Substitutions in a minibinder against ribosomal protein uL23

The target is large ribosomal subunit protein uL23: MKKVAKTISYEGTQLKPIVTEKAVMMIERDNTLTFQTSMKKSKEEIKKEVEEIFEIQIKEIRTLIKNNKKYAYIKLKGDVLAIDIATKLGLM

The starting minibinder is: GLPIVVRIAKPGEDIKKVAEKAYEEAERRGYDEPVVVVPRPPDENGKWIIAIFFAYGVDDKEVNRIRRELIKFLAINPDDPEKFAEFARSLQ

Predicted complex (target, then binder):
């Protein structure tokens, strides 16, 4: 009798959440999450990875490089609340 | 819930083969339909990988819940295997 089993694999890079006072206000006021991410990832790569991992739709993503660190500001579509995601991640 | 077996993969290991071996070992020890979870911590580029191995016909809703929670955990905390194992146990 044949035993059938399933393997599913996923890969990604670290998304370091930023929880400064300003970042928290952006969660509440702008439906926006802030992450520090890899300098090597493009805006398009970050968007795809976040949408797949969290199973959400991103309305807008902006990136900023400052002091050799890359930040991503991820605004969610209005039917998905950034606060709910932050709460599930233990950020708030 | 479903029994969850965690095995942390070492650099260079084939995580699918590690997962298959761990599943076989869990069955020999009497686990009924275990969900085997094999994370590999980030490489030099910050890239992490996870494999999830389970029997065909296992409760898809429960496996999907476990998968989503573990992937989200790894996206934020990819390099702490003790914390990962502790979190995975909490999902049982």
């Amino acid at each position: 009798m044949k035993k059938v089993a399933k393997t599913i694999s996923y890969e990604g890079t670290q998304l370091k959440p930023i929880v400064t006072e300003k970042a928290v206000m952006m969660i509440e006021r702008d439906n926006t999450l802030t992450f520090q991410t890899s300098m090597k990832k493009s805006k398009e790569e970050i968007k795809k990875e976040v949408e797949e991992i969290f199973e959400i739709q991103i309305k807008e993503i902006r990136t900023l490089i400052k002091n050799n660190k890359k930040y991503a500001y991820i605004k969610l579509k209005g039917d998905v609340l950034a606060i709910d995601i932050a709460t599930k991640l233990g950020l708030m | 819930g479903l029994p969850i077996v965690v095995r942390i993969a070492k650099p260079g290991e084939d995580i699918k083969k590690v997962a298959e071996k761990a599943y076989e070992e869990a069955e020999r020890r009497g686990y009924d339909e275990p969900v085997v979870v094999v994370p590999r911590p980030p490489d030099e580029n910050g890239k992490w990988i996870i494999a999830i191995f389970f029997a065909y016909g296992v409760d898809d809703k429960e496996v999907n819940r476990i998968r989503r929670e573990l992937i989200k955990f790894l996206a934020i905390n990819p390099d702490d295997p003790e914390k990962f194992a502790e979190f995975a146990r909490s999902l049982q």

All structures and outcomes here are computed, so each verdict reflects a predicted interface and not a measured affinity.

Problem. A51I and F53L both alter strand 3 of the binder. Ala51 only grazes target Thr7, Ile8 and Ser9, while Phe53 rests against target Ala5 and Thr7. How does this variant compare with the starting design?

Solution. It is predicted to bind better and becomes the current lead. Ile51 still makes little contact, but Leu53 meets target Val4 and Thr7. Binder Phe54 and Tyr56 gain backbone hydrogen bonds to target Ala5 and Lys3, although binder Lys16 and Glu27 lose contacts. The paired strands may fit together more closely, but neither substitution can be credited alone.

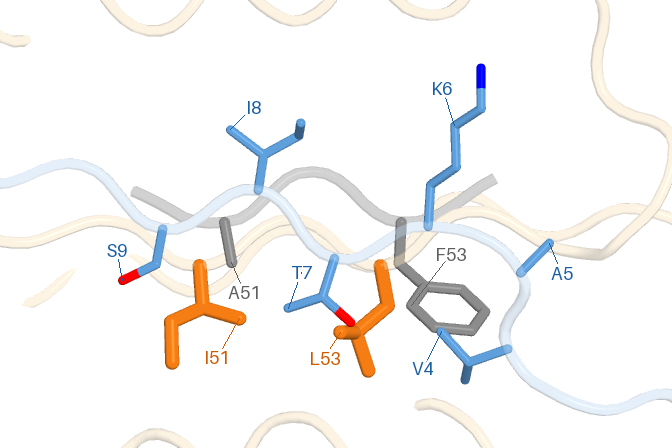
F53L and A51I beside target Val4 through Ser9, with old side chains gray, new ones orange and target residues blue. Throughout, dashed lines are the polar contacts of just the one model drawn; a bond that most other predictions lack is treated as absent in the text.

Problem. Binder Tyr23, in helix 1, lies against target Val4, and binder Arg68, in helix 2, forms a salt bridge with target Glu55. What follows from Y23V with R68K?

Solution. By the model, this variant is far less likely to bind, and it cannot be placed reliably. Valine may be too short to reach target Val4, and lysine, though still positive, offers different hydrogen-bonding geometry from arginine.

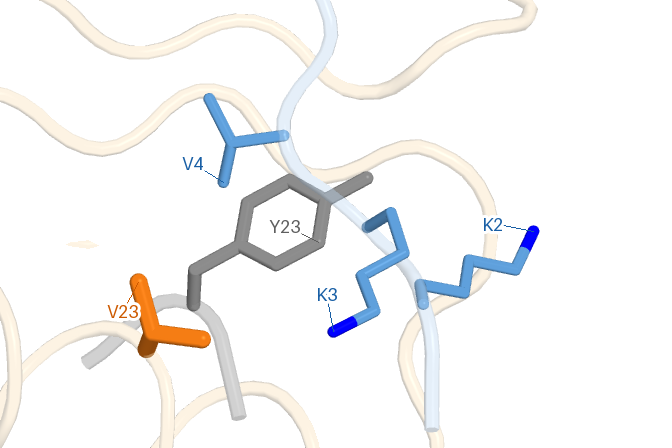
Y23V near target Lys2, Lys3 and Val4.

Problem. N45E changes a loop residue that brushes target Lys40, and A55L enlarges a strand 3 residue in light contact with target Lys3 and Ala5. How do the longer side chains fare?

Solution. Together they are predicted to be very damaging. No dependable complex emerges to explain why, although leucine might crowd the place where binder and target strands meet.

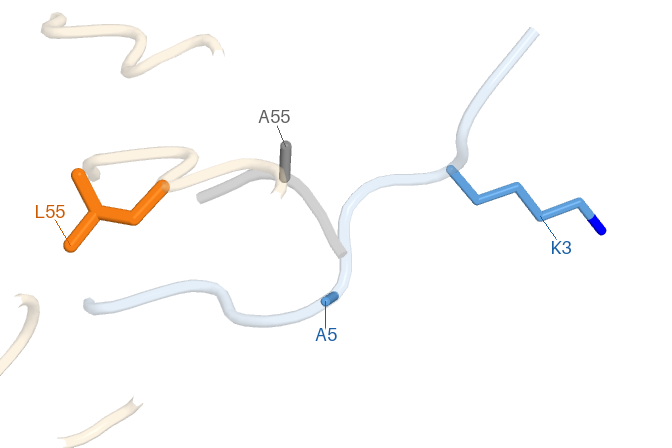
A55L laid onto the earlier design's pose, with target Lys3 and Ala5.

Problem. Binder Phe54, in strand 3, makes backbone hydrogen bonds with target Ala5 and Lys6 and packs against target Lys6 and Ile8. What does F54L do?

Solution. The variant is inferior by the score, and its position on the target is uncertain. Leucine is also hydrophobic and offers the same backbone groups, so the size or flat shape of the ring probably matters.

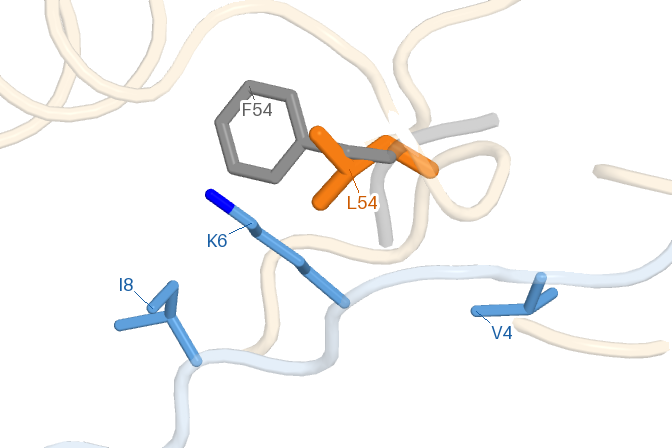
F54L laid onto the earlier design's pose, with target Val4, Lys6 and Ile8.

Problem. Binder Ile50, in strand 3, meets target Tyr10 through both packing and a backbone hydrogen bond. Binder Asn64, in helix 2, has no consistent partner on the target. What is the effect of I50T with N64D?

Solution. Predicted binding is much worse, with no settled arrangement of the chains. Threonine keeps isoleucine's branching but is smaller and more polar, which may suit target Tyr10 poorly. The charge on Asp64 could also contribute.

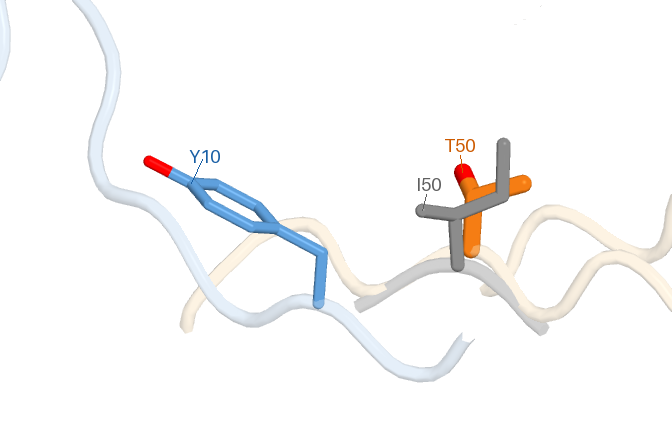
I50T laid onto the earlier design's pose, with target Tyr10.

Problem. Binder Tyr56, in a loop, bonds to the backbone of target Lys3 and touches target Ala5. Binder Lys72, in helix 2, lies across target Ile53 and Phe54. How do Y56E and K72I fare together?

Solution. The pair is predicted to be advantageous and is carried forward. Glu56 keeps the tyrosine's contacts, and Ile72 sits against target Phe54. New salt bridges join binder Glu33 to target Lys2 and binder Arg67 to target Glu55. An acid plausibly suits the target's lysine-rich N-terminus, and isoleucine its nonpolar helix surface, but their contributions cannot be separated.

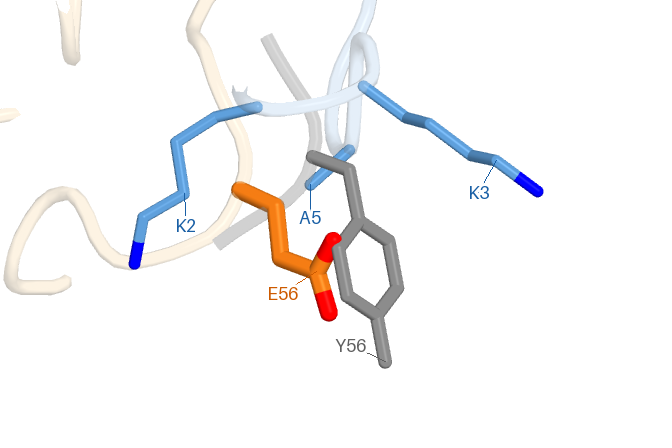
Y56E with target Lys2, Lys3 and Ala5.

Problem. Binder Glu27, in helix 1, touches target Met1, and binder Ala75, in helix 2, shares a backbone hydrogen bond with target Leu15. What happens with E27M and A75K?

Solution. The variant is far inferior by the score. Met27 touches target Met1 and Lys2, while Lys75 adds a hydrogen bond to target Tyr10 and a salt bridge to target Glu49. However, binder Ile71 and Ile72 lose their packing against target Ile53 and Phe54, and binder Arg67 loses its salt bridge. The long lysine may wedge helix 2 away, costing more than its new contacts repay.

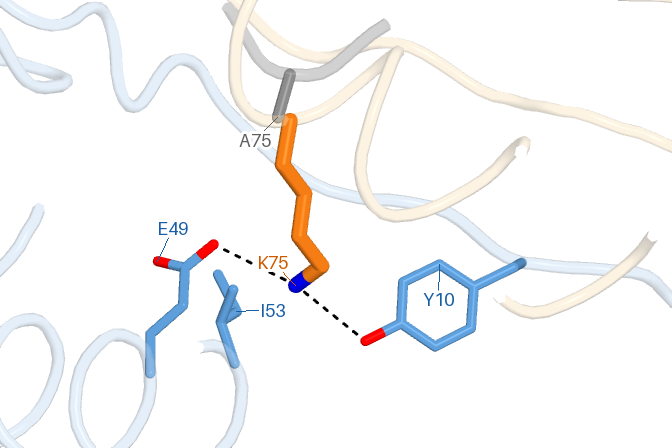
A75K with target Tyr10, Glu49 and Ile53.

Problem. Binder Ile52, in strand 3, pairs with target Ile8 through the backbone. Does I52D make a difference?

Solution. It is predicted to be severely damaging, and the model finds no convincing placement. Aspartate is a poor strand former and is costly to bury, so it may disturb the strand that presents these backbone groups to the target.

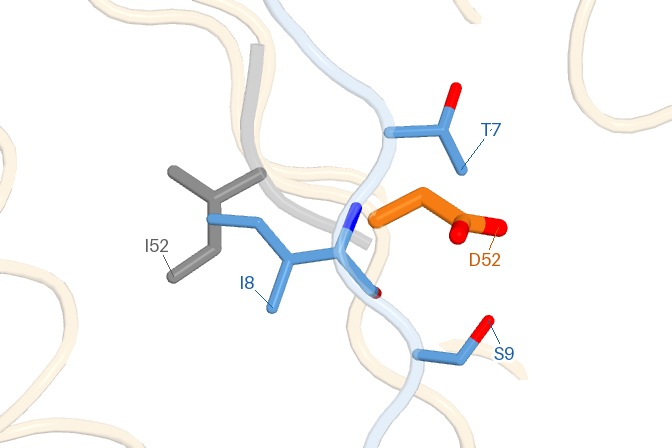
I52D opposite target Thr7, Ile8 and Ser9.

Problem. E56R reverses the charge of the loop residue touching target Lys3 and Ala5. I76K replaces a helix 2 residue that rests on target Pro17 and Leu89. Where does this variant stand?

Solution. It is predicted to bind much worse than the current lead. Arg56 keeps the local contacts, but binder Tyr23 and Glu33 let go of target Lys2, perhaps because the added positive charge repels it. Lys76 bonds to the backbone of target Leu89 but leaves target Pro17, suggesting a poor match for this nonpolar patch.

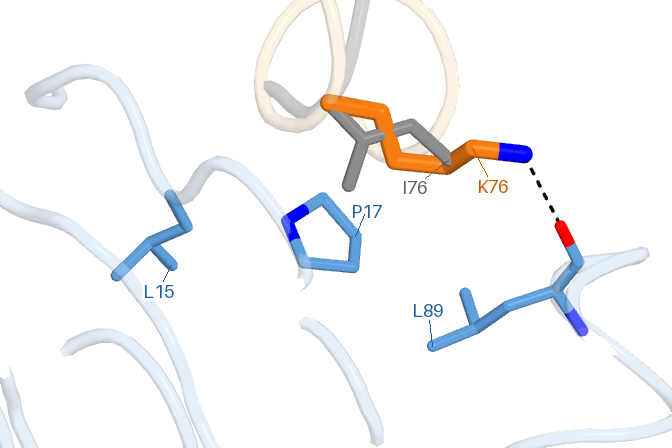
I76K with target Leu15, Pro17 and Leu89.

Problem. F54Y adds a hydroxyl to the strand 3 ring lying on target Lys6 and Ile8. V63Q changes a helix 2 residue that also touches target Lys6. What is the result?

Solution. The model rates binding as far less likely and gives no trustworthy complex. Both substitutions bring polar groups and extra bulk around the same target lysine, where they may spoil close packing. Either could be responsible.

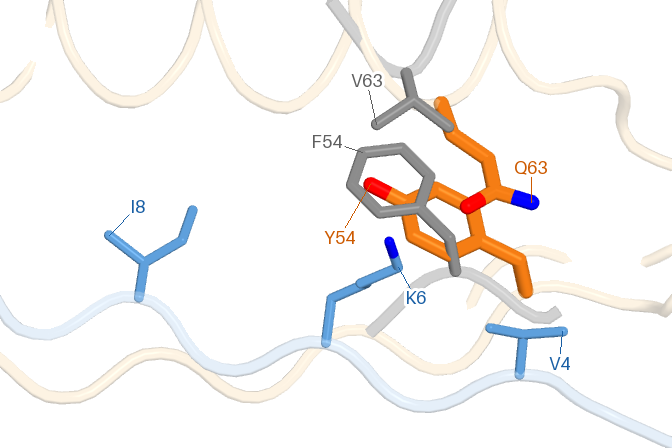
F54Y and V63Q near target Val4, Lys6 and Ile8.

Problem. Binder Ile71, in helix 2, contacts target Tyr10 and Ile53. What comes of introducing an aromatic ring with I71F?

Solution. This variant is superior by the score and becomes the current lead. Phe71 lies against target Ile8 and Tyr10, while binder Trp48 and Ala75 now reach target Ile53. The larger side chain probably fills the hydrophobic space between the target's strand and helix more completely.

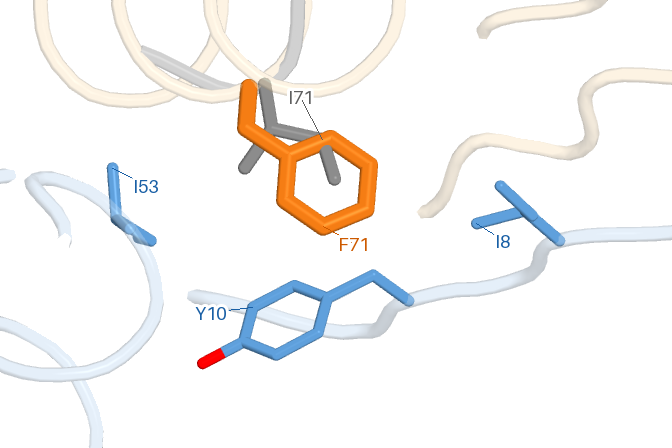
I71F among target Ile8, Tyr10 and Ile53.

Problem. Binder Gly46, in strand 3, skims target Gly12, Thr13 and Gln14, and binder Phe71 covers target Ile8 and Tyr10. How does G46S with F71A compare?

Solution. The combination is predicted to be highly damaging, leaving the binding mode unresolved. Alanine probably leaves a hollow where the ring sits, consistent with the gain from enlarging this position. Serine may add a cost of its own by restricting the backbone.

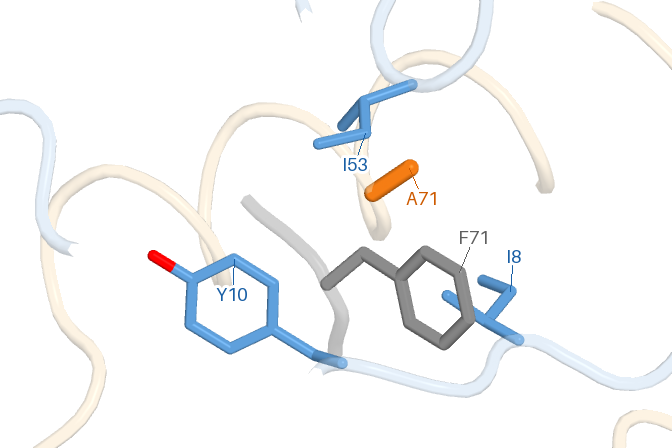
F71A with target Ile8, Tyr10 and Ile53.

Problem. Threonine is common in beta strands. What does F54T do in strand 3, where the phenylalanine pairs with target Ala5 and Lys6 and leans on target Ile8?

Solution. The variant is predicted to bind far worse, and no reliable docking results. The penalty exceeds that for leucine, which suggests that hydrophobic bulk matters more here than a preference for strands.

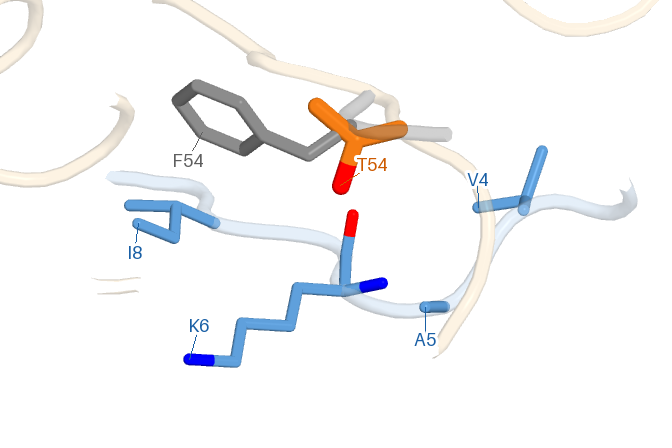
F54T laid onto the earlier design's pose, with target Val4, Ala5, Lys6 and Ile8.

Problem. Binder Trp48, in strand 3, touches target Tyr10, Gly12, Thr13 and Ile53, with hydrogen bonds to the Gly12 and Thr13 backbone. Binder Arg67, in helix 2, lies on target Ile8 and forms a salt bridge with target Glu55. What do W48F and R67L do?

Solution. They make binding much less likely, by the model. Phe48 stays on target Gly12 and Thr13 but loses Tyr10, Ile53 and the Thr13 hydrogen bond. Leu67 retains only target Ile8. The smaller ring and the missing charge are both plausible causes.

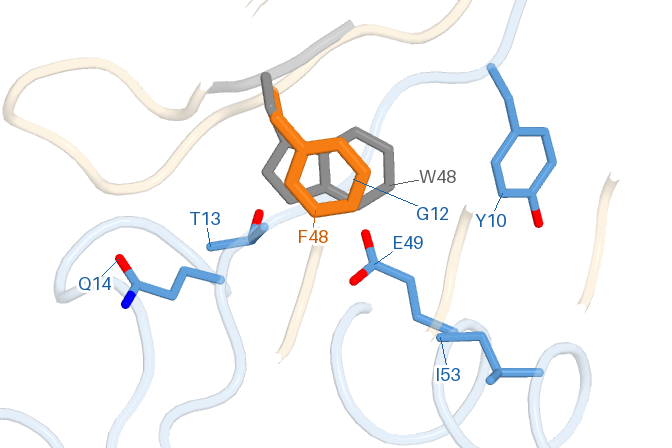
W48F with target Tyr10, Gly12, Thr13, Gln14, Glu49 and Ile53.

Problem. In the current lead, Ile76 of helix 2 nestles against target Leu15 and Pro17. What is the effect of I76A alone?

Solution. The variant is greatly inferior by the score, with no well-defined place on the target. A methyl group probably cannot reach across the hydrophobic patch that isoleucine covers.

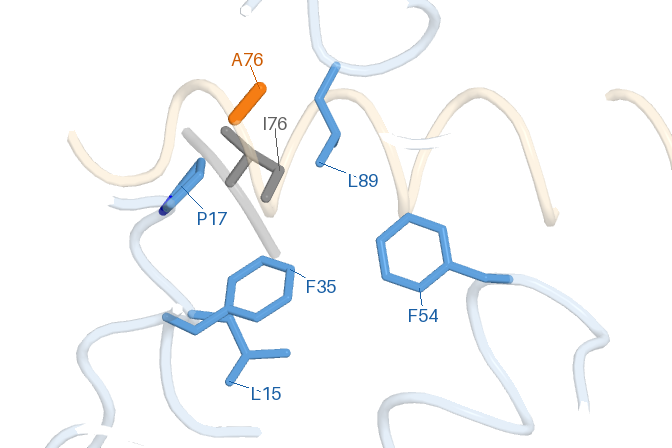
I76A with target Leu15, Pro17, Phe35, Phe54 and Leu89.

Problem. R29K changes a helix 1 residue with no regular target contact. It comes with R67L, which replaces the arginine touching target Ile8 and Glu55. How does this pair fare with binder Trp48 intact?

Solution. Predicted binding falls sharply, and the complex is too uncertain to interpret. Because R29K is conservative, suspicion falls on the loss of binder Arg67 and its salt bridge, though R67L is not tested alone.

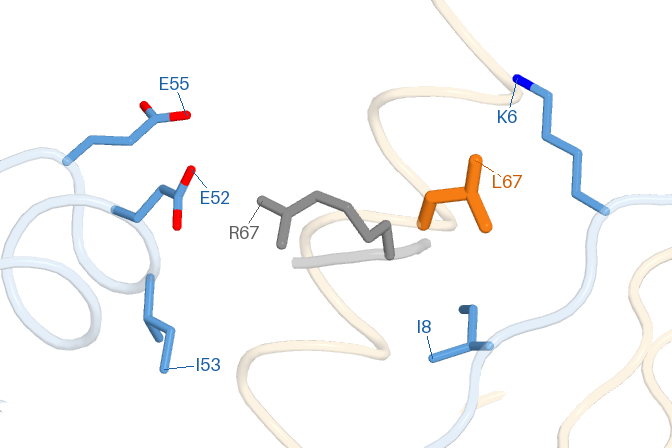
R67L with target Lys6, Ile8, Glu52, Ile53 and Glu55.

Problem. Binder Leu53, in strand 3, contacts target Val4 and Thr7. What happens when L53V shortens it?

Solution. The substitution is predicted to be tolerated, ranking about level, and the current lead keeps leucine. Val53 only brushes target Ala5, Lys6 and Thr7, and binder Tyr23 and Glu27 lose contacts near the target's N-terminus. Those contacts may matter little, or valine's liking for strands may offset their loss.

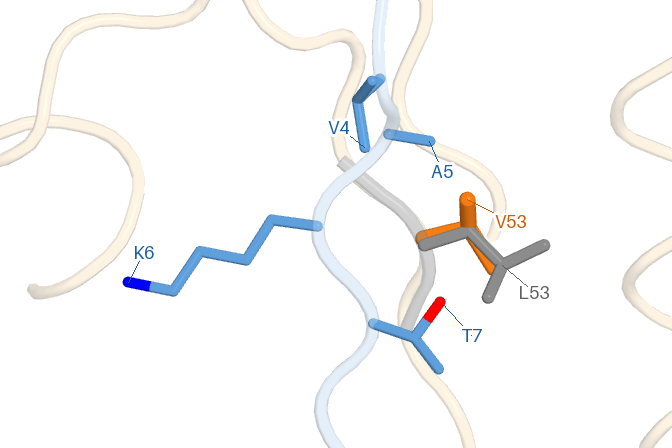
L53V beside target Val4 through Thr7.

Problem. F54Y alters the binder ring on target Lys6 and Ile8, while I76H replaces the isoleucine on target Leu15 and Pro17. What does the model make of them together?

Solution. It predicts much worse binding, and the binder shifts on the target. Tyr54 keeps its packing but loses the backbone bond to target Ala5. His76 trades its predecessor's nonpolar contacts for a hydrogen bond to the backbone of target Leu89. Added polarity may suit neither site, though the blame cannot be divided.

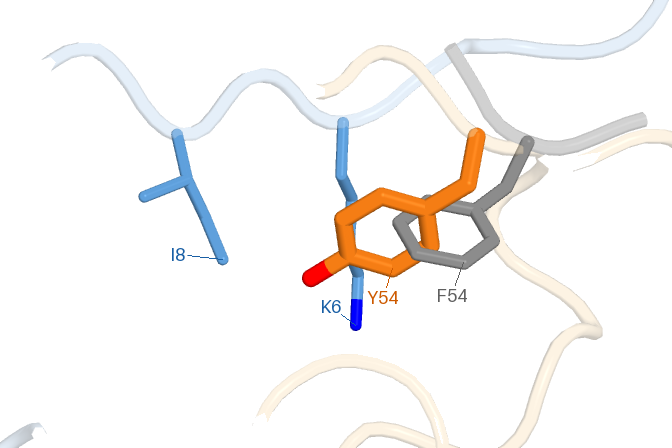
F54Y with target Lys6 and Ile8.

Problem. Binder Pro42 sits in a loop and has no lasting contact with the target. Does P42K matter?

Solution. By the model, the variant is more likely to bind, and it becomes the current lead. Lys42 only grazes target Gln14. Binder Tyr23 gains a hydrogen bond to the backbone of target Lys3, while binder Ile50 loses its packing against target Tyr10. These contacts do not clearly explain the gain, though removing proline may let the loop relax.

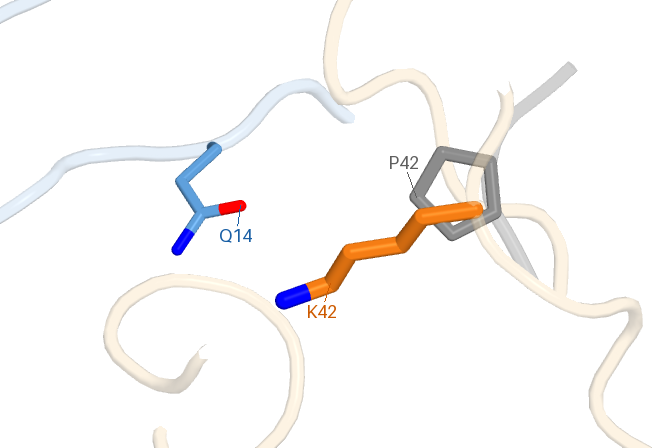
P42K near target Gln14.

The best design overall carries P42K, A51I, F53L, Y56E, I71F and K72I, and is predicted to bind far better than the start, with a confidently modelled interface. Its sequence is: GLPIVVRIAKPGEDIKKVAEKAYEEAERRGYDEPVVVVPRPKDENGKWIIIILFAEGVDDKEVNRIRRELFIFLAINPDDPEKFAEFARSLQ

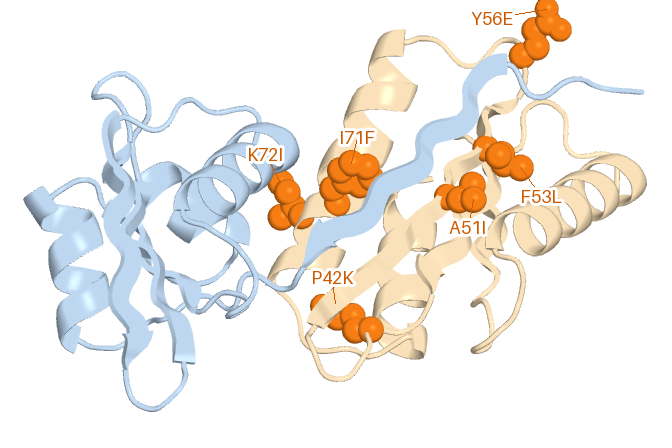
The final complex, with the target pale blue, the binder pale orange and side chains that differ from the start as orange spheres.

The predictions favor a binder whose strand 3 and adjoining loop pair with the target backbone from Lys3 to Gln14, using binder positions 46, 48, 50, 52, 54 and 56. Single substitutions support phenylalanine at 54 and a hydrophobic strand former at 52. Paired substitutions suggest, less firmly, tryptophan at 48, isoleucine at 50 and an acid at 56. Position 53 accepts leucine or valine.

On binder helix 2, the predictions favor an aromatic ring at 71 against target Ile8, Tyr10 and Ile53, and a sizeable aliphatic side chain at 76 against target Pro17 and Leu89. More tentatively, they favor arginine at 67 facing target Glu55, isoleucine at 72 on target Phe54, and a small residue at 75. They argue against shrinking the main hydrophobic anchors, making them polar or charged, or gaining a salt bridge at the expense of neighboring packing.